The target was the DNA protection during starvation protein of Porphyromonas gingivalis: MKKILEVTGLKEQQVAPVVKGLSGLLADLQVYYSNLRGFHWNIRGAEFFVLHEQYEKMYDDLAGKIDEVAERILQLGGKPENRFSEYLKVAEVKEEHELVCAASTLKNVTDTLQIIMAKERAIAEVAGEAGDEVTVDLMIGFLSGQEKLVWMLSAYATK

The starting binder was a nanobody of 124 residues: QVQLVESGGGLVQTGDSLRLSCAASGRLVLVHFMGWFRQAPGKERELVAAIRRKREGTYYADFAKGRFTISRDNAKNMLYLRMSSLKPEDTAVYYCAASLDVYFTESEDEWEYWGQGTQVTVSS

Residues are numbered sequentially along each chain, not by an antibody scheme. The site was mostly helical, taking in the target's P17 to G24, E86 to V90 and A118 to E129, with E81, A91 and E92 in loops. The binder's CDR1 lay along the A118 to E129 stretch, CDR2 met L88 to E92, and CDR3 reached P17, K20, S23, E81 and V90. All structures and effects described here were computed, and none was confirmed by experiment.

## Step 1: H32->Q

The binder's H32, in CDR1, only grazed the target's G24 and V90. With H32->Q, the binder was predicted to bind more readily, and this became the working design.

Q32 kept those light contacts and also brushed the target's K119, while the binder's R27 gained packing on E125. A flexible amide may have fitted here more easily than a ring.

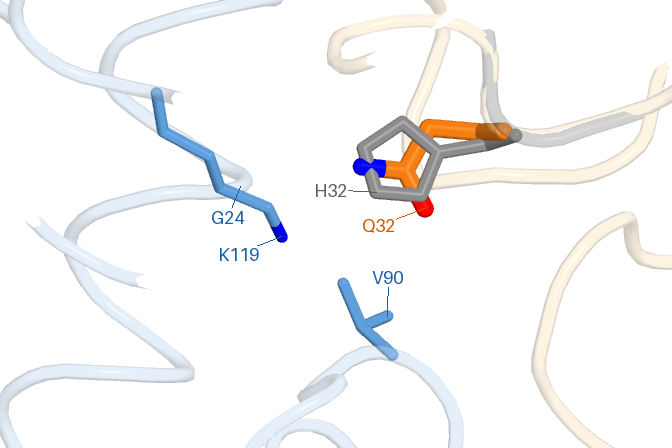
H32->Q beside the target's G24, V90 and K119, with the old side chain gray, the new one orange and target residues blue. Here and below, any dashes link polar atoms that lie close in one sampled model; the text goes by what most predictions agree on, which may be fewer bonds.

## Step 2: R53->M and V102->A

In CDR2, R53 lightly touched the target's E92; in CDR3, V102 packed on its S23 and V90. Together the changes likely made a far looser binder than the working design, and were dropped.

M53 had no stable contact, and A102 kept V90 but lost S23. Alanine may have left the space underfilled, though the paired change prevented assigning blame.

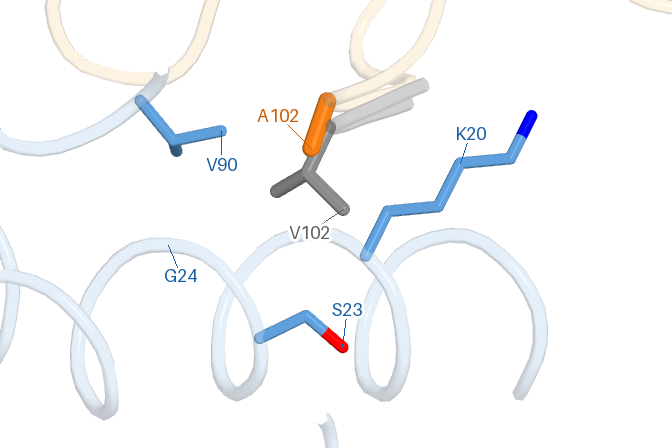
V102->A with the target's K20, S23, G24 and V90.

## Step 3: L30->E

L30, in CDR1, packed on the target's K119, A122 and I123. What L30->E produced was much weaker predicted binding, and leucine stayed.

The variant could not be placed reliably on the target. A122, I123 and the hydrocarbon stem of K119 offered a nonpolar patch, where burying a carboxylate was probably costly.

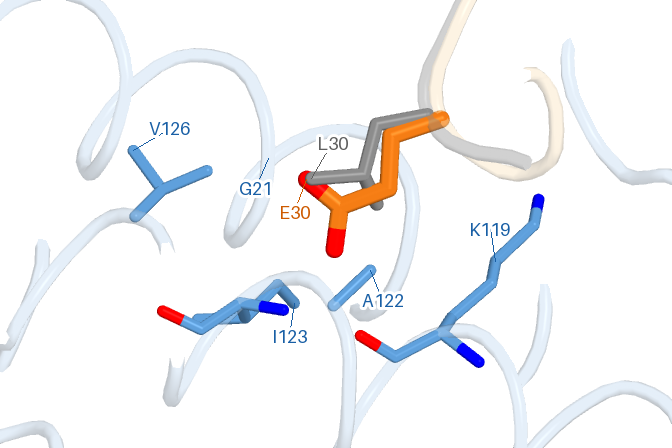
L30->E, laid onto the earlier design's pose, with the target's K119, A122 and I123.

## Step 4: L30->K and R53->M

These changes replaced the leucine on that patch and the arginine that skimmed the target's E92. The binder was now expected to bind far less readily, so neither was kept.

Again no trustworthy pose emerged. A positive charge at position 30, beside the target's K119, was a plausible cause, although R53->M may have contributed.

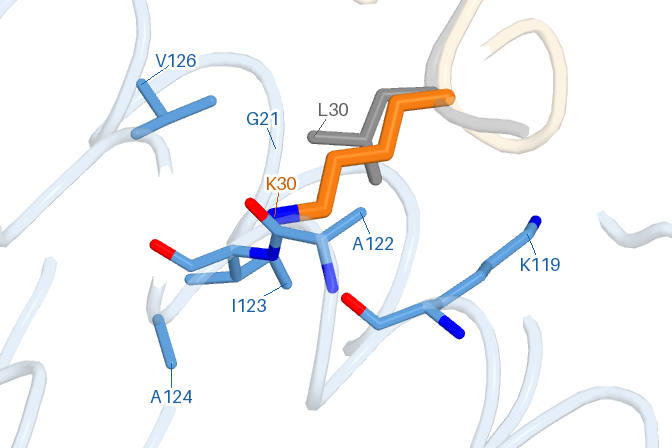
L30->K, laid onto the earlier design's pose, near the target's K119, A122, I123 and V126.

## Step 5: R52->V

R52, in CDR2, packed on the target's K89 and hydrogen-bonded to its backbone. R52->V made a looser binder in the prediction and was set aside.

V52 held no lasting contact, presumably being too short and lacking a side-chain donor. Farther off, the binder's E110 lost its bonds to the target's K20, suggesting a wider shift.

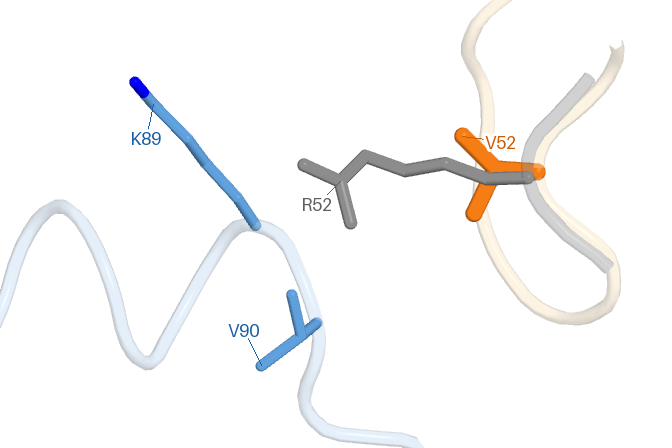
R52->V with the target's K89 and V90.

## Step 6: E110->L

E110, in CDR3, held the target's K20 through a salt bridge and a backbone hydrogen bond. The modelled result of E110->L was essentially unaltered binding, and the working design kept glutamate.

L110 preserved the backbone bond but lost the salt bridge. That charge pair apparently added little, perhaps because the binder's E112 also paired with K20.

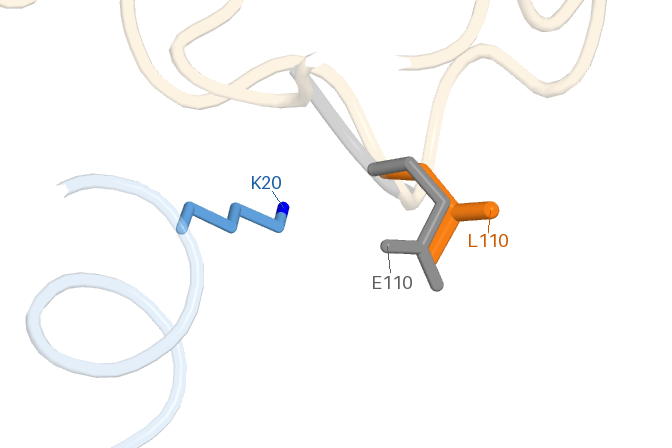
E110->L beside the target's K20.

## Step 7: R55->K

R55, in CDR2, hydrogen-bonded to the backbone of the target's L88 and A91, but sat near the like charge of its K94. Given R55->K, the binder was predicted to engage the target more readily, and the change was carried forward.

K55 kept those bonds, added packing on K89, V90 and A91, and no longer had the close approach to K94. Its smaller charged tip probably settled against the backbone with less repulsion.

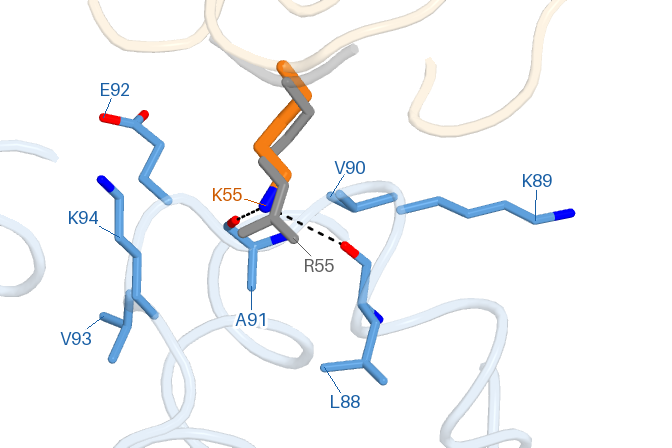
R55->K along the target's L88 to K94.

## Step 8: Q32->Y and D109->N

Q32 lightly touched the target's G24, V90 and K119, while D109, in CDR3, had no regular partner. The pair likely gave a looser binder than the working design and was not adopted.

Y32 packed on G24 and V90 and hydrogen-bonded to K119; N109 stayed unengaged. However, the binder's V29 lost its packing on K119, R52 lost its packing on K89, and K54 came near the like charge of K119. The ring may have gained contacts at its neighbors' expense, but its effect was not isolated.

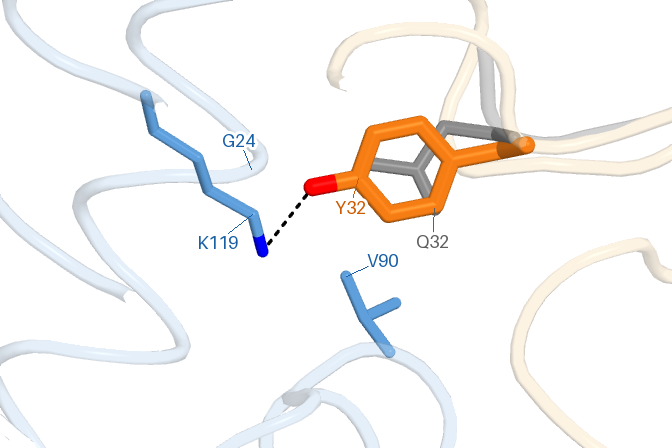
Q32->Y with the target's G24, V90 and K119.

## Step 9: S99->D

S99, in CDR3, had no consistent contact with the target. What S99->D produced was weaker computed binding, so serine remained.

D99 formed a salt bridge with the target's K20, while the binder's E110 lost its own. R27 and R52 also lost their packing on the target's E125 and K89. The extra acid seemed to compete for a lysine that already had partners, and to unsettle the fit.

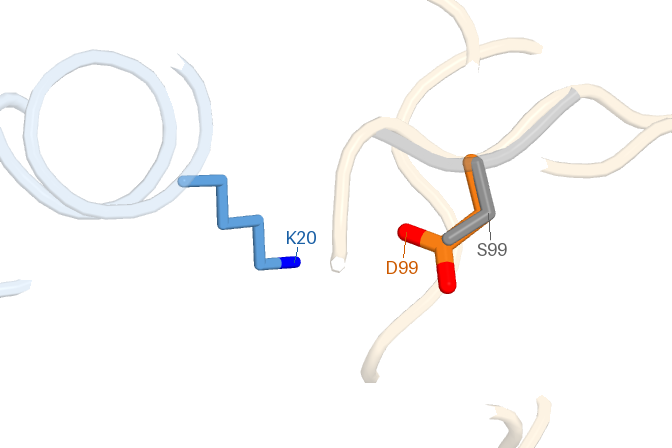
S99->D beside the target's K20.

## Step 10: L30->R and Y103->F

L30 rested on the target's K119, A122 and I123, and Y103, in CDR3, hydrogen-bonded to its E81. With both changed, the binder was expected to bind much less readily, and the working design stood.

No dependable pose was found. Arginine brought charge to the nonpolar patch, and phenylalanine lacked the hydroxyl for E81. The earlier results at position 30 made arginine a suspect, leaving the hydroxyl's value unknown.

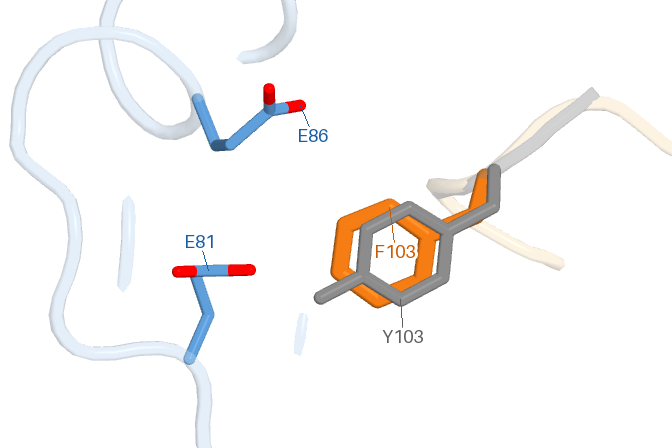
Y103->F, laid onto the earlier design's pose, with the target's E81 and E86.

## Step 11: R53->W and S107->D

R53 made only glancing contact with the target's E92, and S107, in CDR3, had no steady partner. Together these changes yielded a tighter predicted binder, and both entered the working design.

Neither W53 nor D107 touched the target consistently, so the contacts did not explain the gain, and neither change could be credited alone.

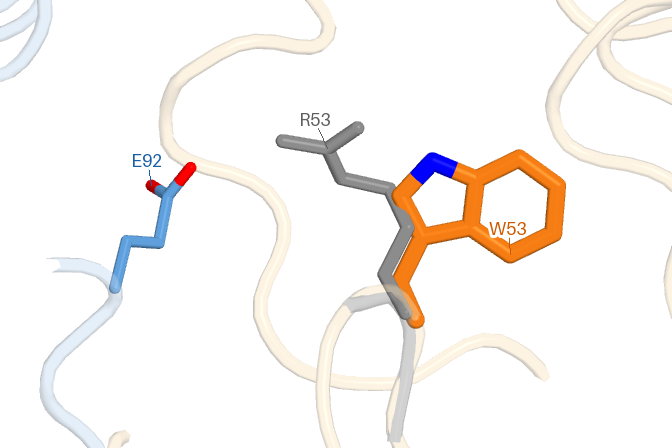
R53->W near the target's E92.

## Step 12: W111->Y

W111, in CDR3, made no sustained contact with the target. W111->Y left modelled binding about the same, and tryptophan was retained.

Y111 was equally unengaged, which probably explained why one aromatic ring could stand in for the other.

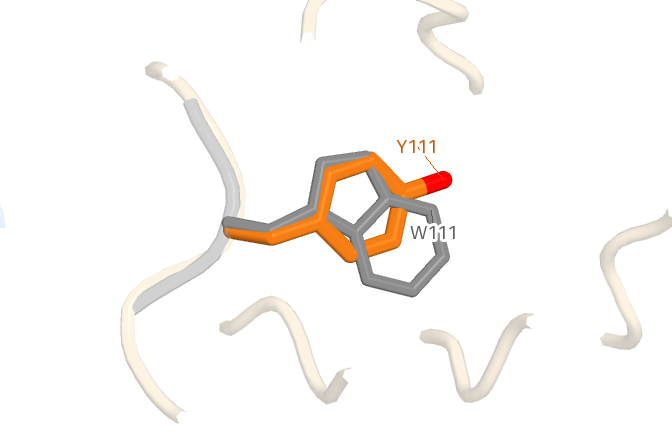
W111->Y, with no target residue close enough to be drawn.

## Step 13: R52->Y and V102->Y

By now R52 only brushed the target's K89 and V90, while V102 still packed on S23 and V90. The doubly changed binder was predicted to bind far less readily and was discarded.

Y52 found no stable contact, and Y102 packed on G24 and V90. The binder's Y103 gained a hydrogen bond to E86, but L30 lost its packing on K119, and K55 traded its backbone bond from L88 to K89 and came off V90. One or both rings probably pushed the loops out of place.

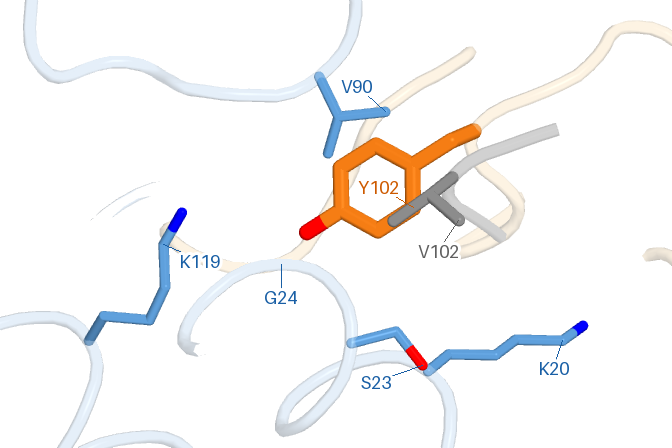
V102->Y with the target's K20, S23, G24, V90 and K119.

## Step 14: V102->W

Here V102, seated on the target's S23 and V90, was changed alone. V102->W likely made a far looser binder than the working design, and valine stayed.

W102 hydrogen-bonded to the backbone of the target's S23 and packed on S23, G24, A27, E81, Y87 and V90. Yet the binder's R27 lost its packing on E125, and K55 its packing on A91. Taken with the alanine and tyrosine variants, this suggested a space suited to valine's size, where extra bulk disturbed the other loops.

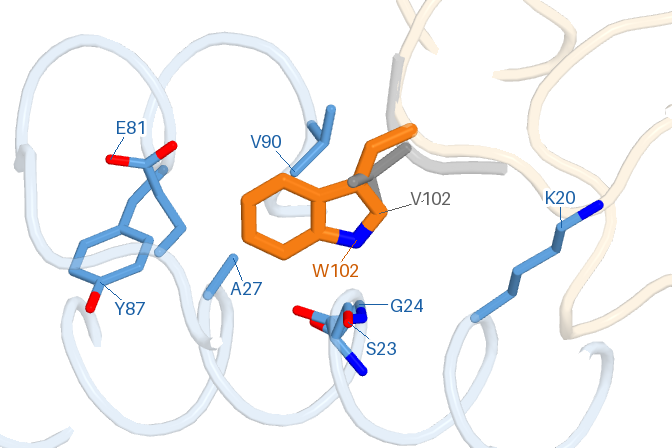
V102->W among the target's S23, G24, A27, E81, Y87 and V90.

## Step 15: L30->Q

L30 still packed on the target's K119, A122 and I123. What L30->Q produced was much weaker predicted binding, and it was not kept.

The variant had no reliable pose. Since glutamine is neutral, charge alone could not account for the results here; the loss of leucine's nonpolar packing fitted all the substitutions tried.

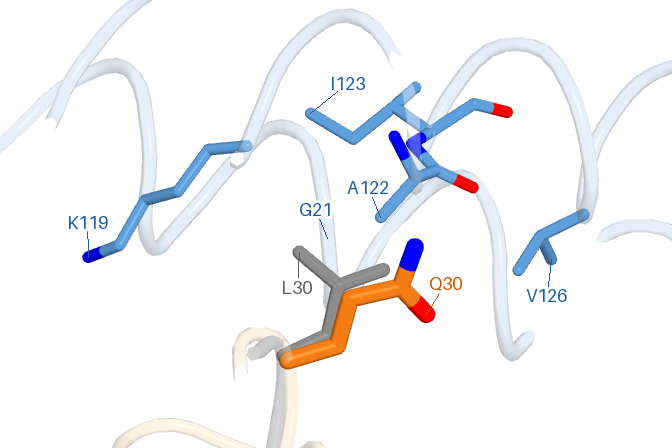
L30->Q, laid onto the earlier design's pose, with the target's K119, A122 and I123.

## The resulting design

The best design overall came from step 11: QVQLVESGGGLVQTGDSLRLSCAASGRLVLVQFMGWFRQAPGKERELVAAIRWKKEGTYYADFAKGRFTISRDNAKNMLYLRMSSLKPEDTAVYYCAASLDVYFTEDEDEWEYWGQGTQVTVSS

It carried H32->Q, R53->W, R55->K and S107->D, and was predicted to bind far better than the starting nanobody, with a confidently modelled interface.

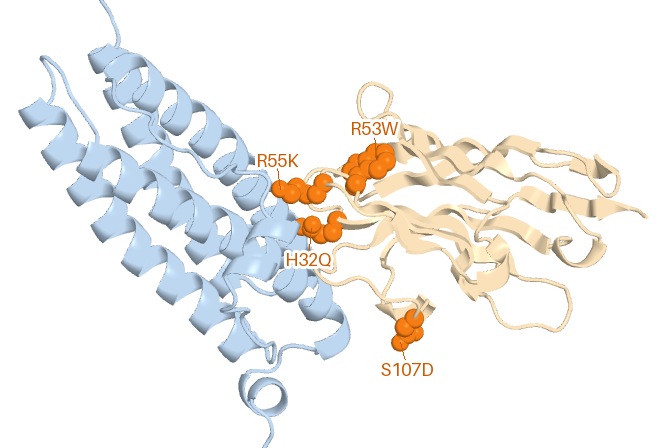
The whole final complex, with the target pale blue, the binder pale orange and the side chains that differ from the start as orange spheres.

## What the target wanted

The predictions favored nonpolar anchors of the proper size: leucine at binder position 30, on the target's K119, A122 and I123, and valine at 102, on its S23 and V90. They preferred lysine to arginine at 55, against the target's L88 to A91, glutamine to histidine at 32, and arginine to valine at 52. W53 and D107 were favored as a pair, for no visible reason.

Around these, the binder's R27 paired with the target's E125 and E129, K54 with E92, and E112 with K20, while V29, L100 and D101 added packing and Y103 bonded to E81. None of these positions was tested alone. Positions 110 and 111 tolerated the changes tried.

The predictions argued against polar or charged side chains at 30, bulky rings at 102, and another acid at 99. New contacts at one position were a poor guide whenever they came at the cost of contacts in the other loops.